Biochemist: What is the target, and where does the binder sit?

Structural biologist: It is a Halosimplex protein, or possibly one domain of it, annotated as containing a winged helix-turn-helix transcription repressor HrcA DNA-binding domain. A 75-residue minibinder lies against its strands and neighbouring loops. The structures and binding effects are computed, not measured, and may be mistaken.

Biochemist: The target sequence is MSADSLDLYETQRRTLTVLVNEYQQRDSPVNSSVLAERMDRTPGTIRNKMPQLESLGLVEGVAGPTGGYEPTEKAFRVLDRDPDTDRESVTVAHGFERVDATVESVSFTNVNHPSDCRAWIEFQTALPSVDVGDPIAVGPTAQAGLVVAGEVHTTNDTGNRISIVVSGIEAPVTDE

The starting binder is GLYLIIDIYGPFESYDEALKQAKELAKELGAVRVSENEFKSKKGWLVKIWRVKDRKGKNYWFILIYRLKNAEDQQ

Modelled complex:
Amino acid sequence: MSADSLDLYETQRRTLTVLVNEYQQRDSPVNSSVLAERMDRTPGTIRNKMPQLESLGLVEGVAGPTGGYEPTEKAFRVLDRDPDTDRESVTVAHGFERVDATVESVSFTNVNHPSDCRAWIEFQTALPSVDVGDPIAVGPTAQAGLVVAGEVHTTNDTGNRISIVVSGIEAPVTDE
Amino acid sequence: GLYLIIDIYGPFESYDEALKQAKELAKELGAVRVSENEFKSKKGWLVKIWRVKDRKGKNYWFILIYRLKNAEDQQ
Repeated sequence: MSADSLDLYETQRRTLTVLVNEYQQRDSPVNSSVLAERMDRTPGTIRNKMPQLESLGLVEGVAGPTGGYEPTEKAFRVLDRDPDTDRESVTVAHGFERVDATVESVSFTNVNHPSDCRAWIEFQTALPSVDVGDPIAVGPTAQAGLVVAGEVHTTNDTGNRISIVVSGIEAPVTDE
Repeated sequence: GLYLIIDIYGPFESYDEALKQAKELAKELGAVRVSENEFKSKKGWLVKIWRVKDRKGKNYWFILIYRLKNAEDQQ
């Protein structure tokens, strides 16, 4: 079974990513209550997601009062993560401050519009003090190395999801 | 060589503020100015001042820090 060829639903990938991030910080099993808090879900919802991840060989349960869930080596390969590094993060540049955040997803809508292309960014945890109308840049993303700049258009109540009216995108460059 | 963005500073509301900060970052990285908006080092650093314009035409500037991919292999 090849871990490098697995396709995950977005919710499975999000759950696994949060588990890996918490595990790398804690260096111990991560219980469902910790995961639930990070993902803004109930512990029961988290436990319901785990059998599928376990059957895919991505997560193992650890019994006992200090137990919980651990990612397997396959999980790190599926996420393209090094088990010995800090968790993946992007920089959010806002108000002359830089905040490290973990991005769950970036999506673009309305991409052919001359002035109203939107980027929708979901973070694993809430961002501090981001307001509608603020200029912002987010990135670089782990695989594509993208940076998205623009102005904040919407934020959600929990502060972990924003939309941006895109003013510019930068990517890796080659010199000649 | 391929340069990957590794860091971002800003936003700045004026070019002069961005340039001042870019010069400081470039000094720390051993990068020298090679054009109006770019500083490069021989060790594979690139500092770029990046202007973006919002829907109302207002300019903002960011600083992008690039690292040459596999810089240690390119001595």

Binder Trp50 rests against target Ala149, Gly168, Ile169 and Glu170, hydrogen bonding to the last. Does the Trp50 to Phe variant bind less well in the prediction?

Structural biologist: Yes, it is predicted to bind less well. Phe50 keeps only Ala149 and Glu170, and binder Arg55 loses a salt bridge to target Asp116. The larger indole and its hydrogen-bonding NH probably both help.

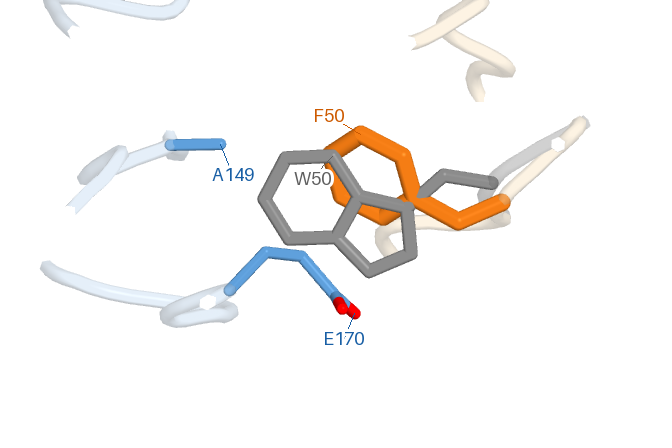
Binder Trp50 (gray) to Phe (orange), overlaid beside target Ala149 and Glu170 (blue). Only one of the repeated predictions is pictured each time, with dashes for its possible hydrogen bonds; some don't hold up in repeat predictions, and the text doesn't count them.

Biochemist: Binder Ile8 touches target Ala93, Ala137, Val138, Gly139 and Val147, and its backbone bonds to Arg98. Could Ile8 to Leu cost some grip?

Structural biologist: No, the modelled grip stays about the same, so the baseline, our best design so far, keeps Ile8. Leucine trades target Val138 for Thr91, and binder Leu64 picks up Val147. This largely nonpolar patch seems to accept either isomer.

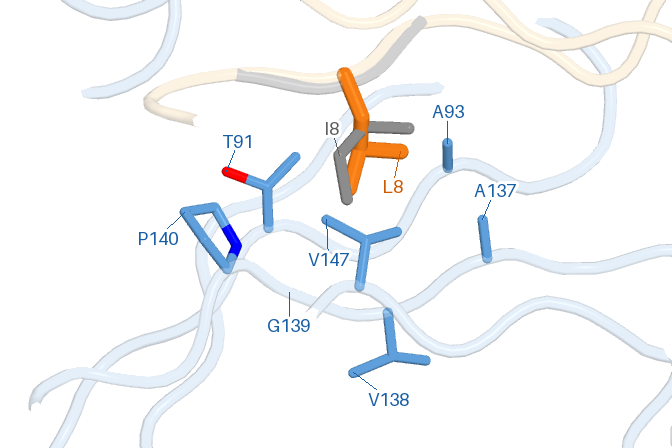
Binder Ile8 to Leu, near target Thr91, Ala93, Ala137 and Val147.

Biochemist: Binder Val52 lies against target Ser167. Would Val52 to Ala make binding worse or better?

Structural biologist: Far worse, by prediction, with no reliable placement of the binder. Valine's two extra methyl groups may fill space at the interface, and its branching may steady the strand.

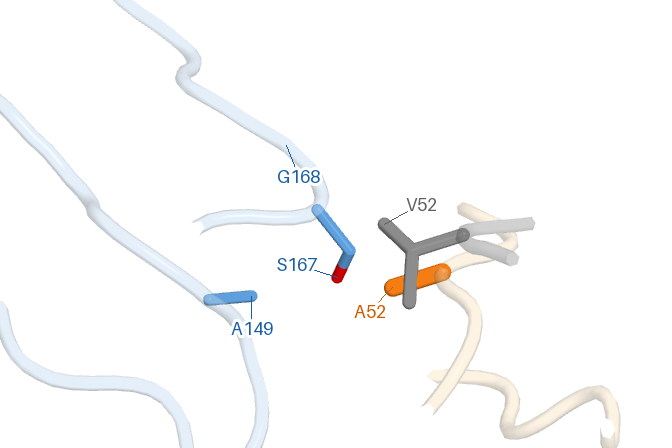
Binder Val52 to Ala, near target Ala149, Ser167 and Gly168.

Biochemist: Say we change binder Ile8 to Val, in that patch around target Ala93 and Ala137. Gain, loss or no real change?

Structural biologist: A predicted gain, and Val8 enters the baseline. It touches target Thr91 and Ala93 and keeps the Arg98 bond, while binder Leu64 gains Val147. Leucine brings the same new contacts without benefit, so perhaps the smaller side chain simply fits more easily.

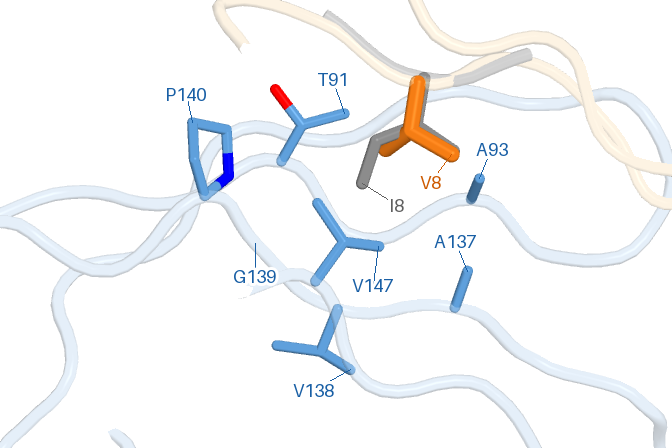
Binder Ile8 to Val, near target Thr91, Ala93, Ala137 and Val147.

Biochemist: Binder Ile6 only grazes target Pro140. Would Ile6 to Lys hurt the grip?

Structural biologist: No, binding is expected to hold steady, and Ile6 stays. Lysine is just as peripheral, which probably explains the tolerance.

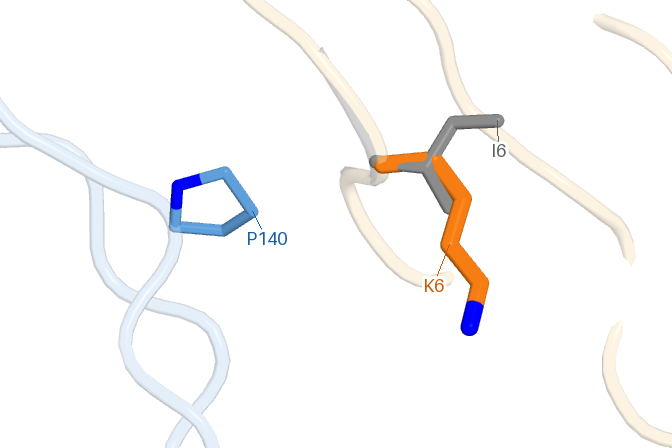
Binder Ile6 to Lys, beside target Pro140.

Biochemist: Binder Leu4 leans on target Pro172. What effect is predicted for Leu4 to Val?

Structural biologist: Negligible. Valine still reaches the proline, which apparently suffices. The baseline keeps Leu4.

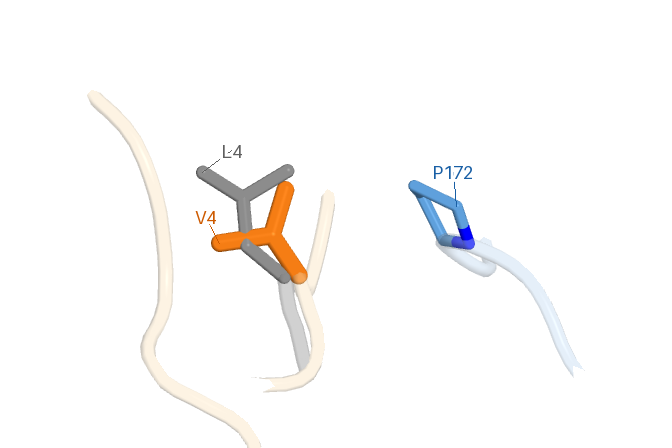
Binder Leu4 to Val, beside target Pro172.

Biochemist: Binder Ile5 sits among target Pro140, Val147, Glu170 and Ala171. Is the Ile5 to Trp variant predicted to bind less well than the baseline?

Structural biologist: Yes, far less well, and the prediction finds no dependable bound arrangement. The indole is probably too bulky for that space.

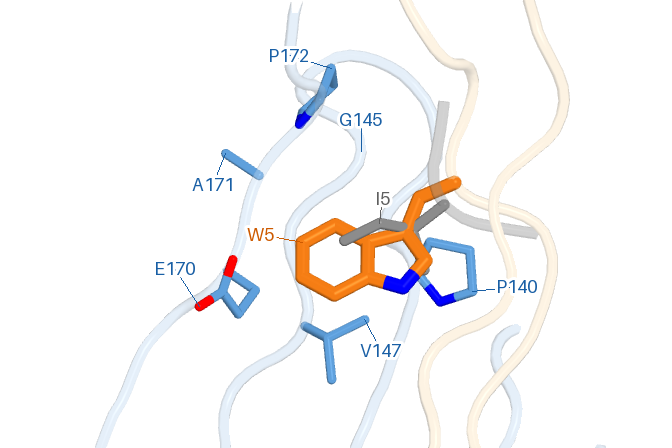
Binder Ile5 to Trp, laid onto the earlier pose near target Pro140, Val147, Glu170 and Ala171.

Biochemist: Binder Gly10 skims target Ala93, His94, Phe96 and Glu97, while binder Lys53 bonds through its backbone to target Ser167. Could Gly10 to Tyr with Lys53 to Tyr cost some grip?

Structural biologist: Yes, the computed grip loosens. Tyr10 meets target Phe96, Glu97 and Arg98, and Tyr53 keeps the bond and presses against Ser167. Among other shifts, binder Phe12, Val52 and Phe62 lose target Phe96, Ser167 and Ala149, respectively. The rings may displace useful packing, but neither can be blamed alone.

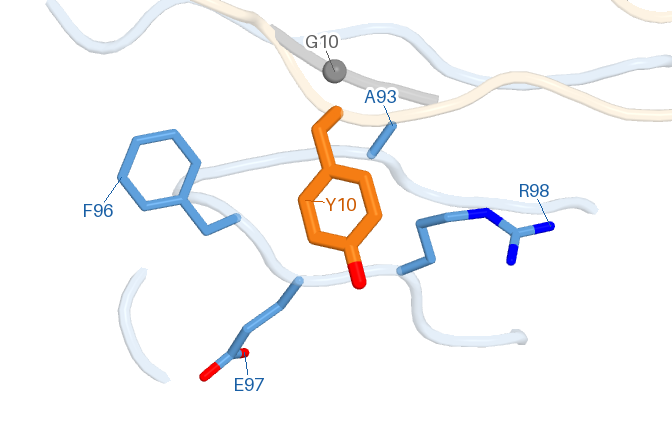
Binder Gly10 to Tyr, near target Ala93, Phe96, Glu97 and Arg98.

Biochemist: Binder Phe12 touches target Phe96, which Gly10 only skims. Would Gly10 to Ser with Phe12 to Ile make binding worse or better?

Structural biologist: Worse, as modelled. Ser10 touches Phe96 and hydrogen bonds to the target backbone at Glu97, but Ile12 has no lasting contact. The cost could lie in losing aromatic packing or glycine's flexibility in this loop.

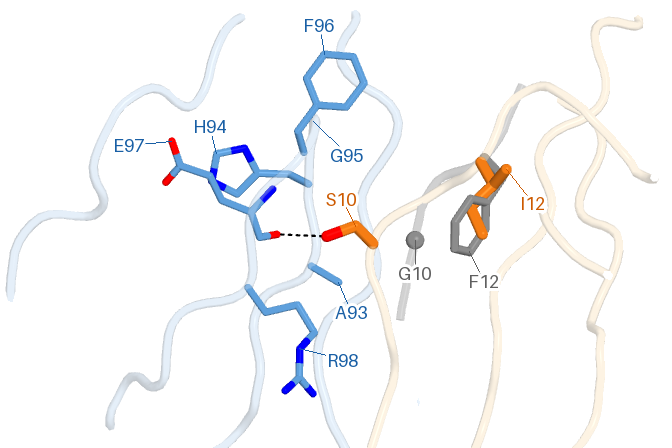
Binder Gly10 to Ser and Phe12 to Ile, near target His94, Phe96 and Glu97.

Biochemist: Say we shorten binder Ile5 to Val, where it meets target Pro140, Val147, Glu170 and Ala171. Gain, loss or no real change?

Structural biologist: A predicted loss. Val5 keeps only Pro140 and Val147, while binder Val8 loses target Ala93 and Phe12 loses Phe96. Isoleucine's extra carbon seems needed to span the space.

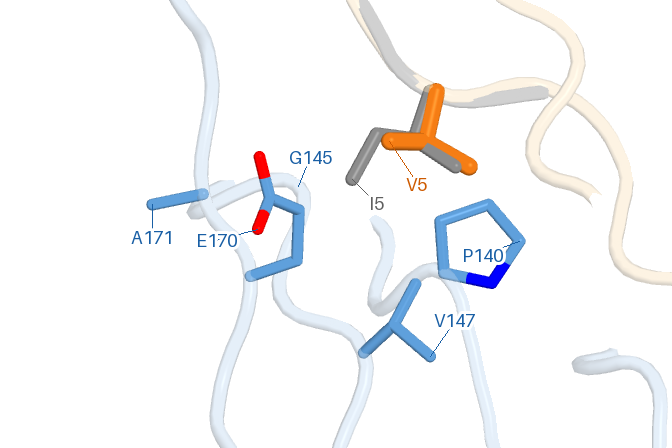
Binder Ile5 to Val, near target Pro140, Val147, Glu170 and Ala171.

Biochemist: Binder Phe62 covers target Ile136, Ala137 and Ala149. Would Phe62 to Asp hurt the grip?

Structural biologist: Yes, predicted binding weakens greatly, and the binder's position becomes uncertain. A short, charged side chain probably pays to shed water while leaving this hydrophobic patch poorly covered.

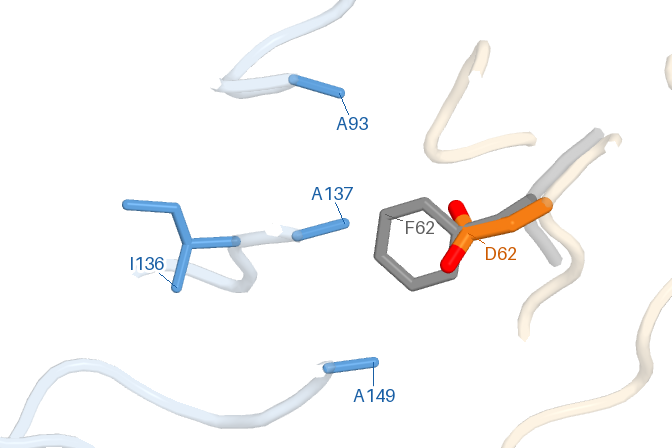
Binder Phe62 to Asp, near target Ile136, Ala137 and Ala149.

Biochemist: Binder Glu17 has no consistent target contact, and binder Asp54 sits near the similarly charged target Glu151. What is predicted for Glu17 to Met with Asp54 to Asn?

Structural biologist: Improvement, and both replacements join the baseline. Met17 reaches target Phe96, while Asn54 touches Glu151 and hydrogen bonds to it. Added nonpolar contact and relief of repulsion are both plausible, and this variant cannot separate them.

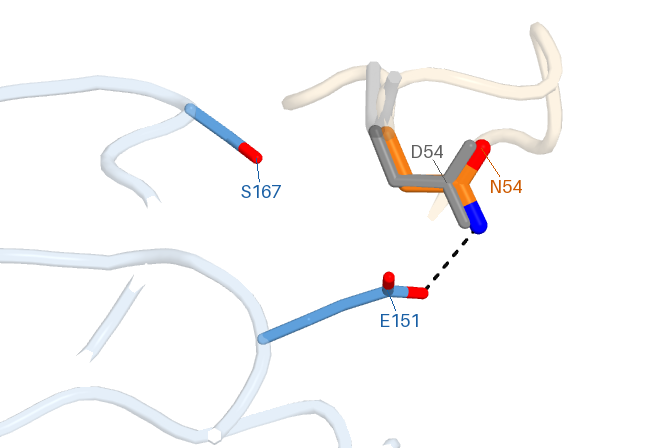
Binder Asp54 to Asn, near target Glu151 and Ser167.

Biochemist: Binder Leu64 rests on target Val147 and Glu170. Does the Leu64 to Ser variant bind less well in the model?

Structural biologist: Yes, modelled binding is much weaker. Serine only brushes Glu170, binder Val8 loses target Ala93, and binder Trp50 loses Gly168 and Ile169. The small polar group probably leaves a gap that unsettles the surrounding packing.

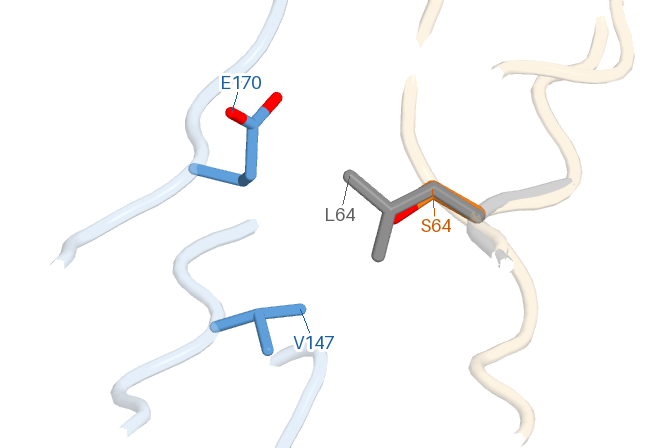
Binder Leu64 to Ser, near target Val147 and Glu170.

Biochemist: Binder Asn54 touches and hydrogen bonds to target Glu151. Could Asn54 to Met cost some grip?

Structural biologist: No, the predicted grip tightens, and Met54 is carried forward. It gives up the hydrogen bond but lies across target Pro135, Gly150 and Glu151. Binder Arg55 gains a bond to the backbone of target Ser115, while binder Ile5 loses Pro140. Broader packing apparently outweighs an exposed polar bond.

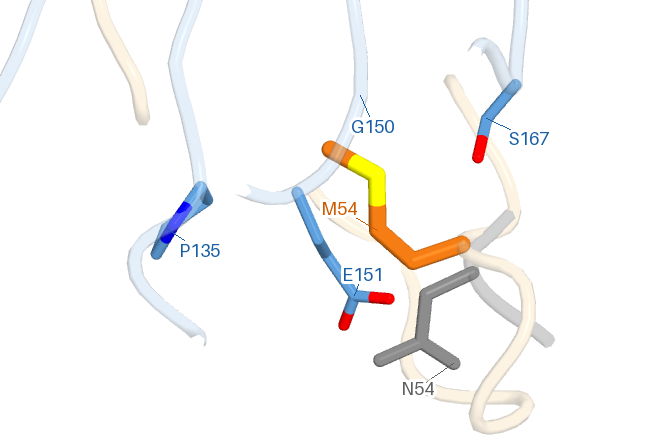
Binder Asn54 to Met, near target Pro135, Gly150 and Glu151.

Biochemist: Binder Ile5 now touches target Val147, Glu170 and Ala171. Would Ile5 to Lys make binding worse or better?

Structural biologist: Much worse, in the prediction. Lys5 holds no stable contact, even with Glu170. Binder Arg55 loses its Ser115 bond, and binder Tyr66 loses target Val173. The spot seems to require a nonpolar fit despite the nearby acid.

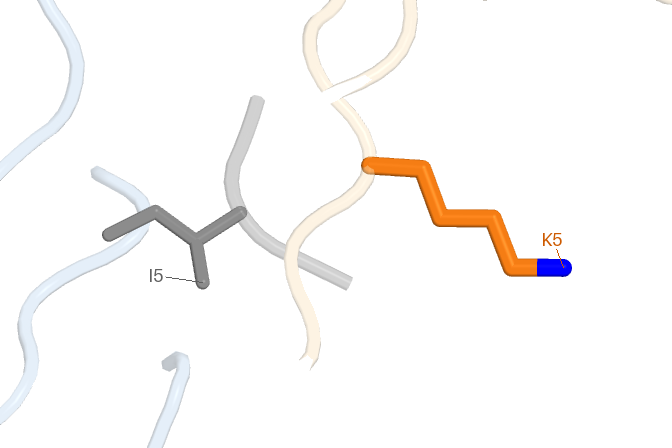
Binder Ile5 to Lys, with the old binder laid onto the new pose.

Biochemist: Binder Gly1 hydrogen bonds through its backbone to target Asp175. Say we change Gly1 to Gln. Gain, loss or no real change?

Structural biologist: No real change is predicted, so Gly1 stays. Only the backbone-to-backbone bond remains, and it presumably needs no particular side chain.

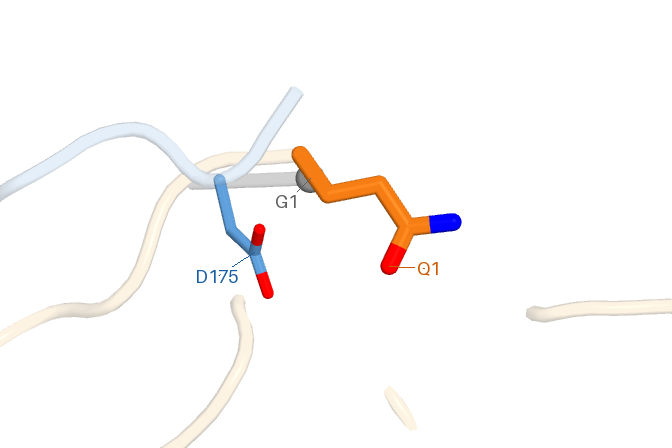
Binder Gly1 to Gln, beside target Asp175.

Biochemist: Which design comes out best overall?

Structural biologist: The one combining Ile8 to Val, Glu17 to Met and Asp54 to Met. It is predicted to bind far better than the start, with a confidently modelled interface. Its sequence is GLYLIIDVYGPFESYDMALKQAKELAKELGAVRVSENEFKSKKGWLVKIWRVKMRKGKNYWFILIYRLKNAEDQQ

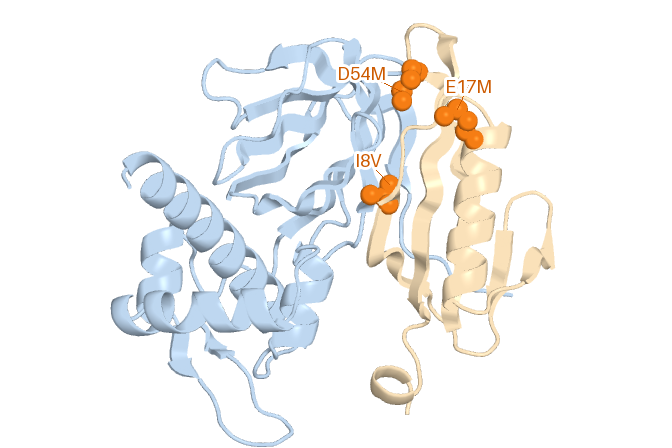
The final complex, with the target pale blue, the binder pale orange and the changed side chains as orange spheres.

Biochemist: So what does this target want from a binder?

Structural biologist: The predictions favor closely fitted nonpolar side chains on the binder's strands: isoleucine at 5, compact valine at 8, valine at 52, leucine at 64, and the rings of Trp50 and Phe62. Methionine is preferred at 54, beside target Glu151. Met17 may help against target Phe96, though it is never tested alone.

Around these, the modelled binder keeps backbone bonds from Gly1 and Tyr3, plus untested salt bridges from Asp7, Lys40, Lys48 and Arg55 to target Arg98, Asp175, Glu170 and Asp116, respectively. Binder positions 1, 4 and 6 tolerate the replacements tried.

The predictions argue against shrinking binder residues 5, 50, 52 or 64, putting charge at 5 or 62, or forcing a large ring into 5. Replacing Gly10 also deserves caution, although that evidence comes only from paired changes.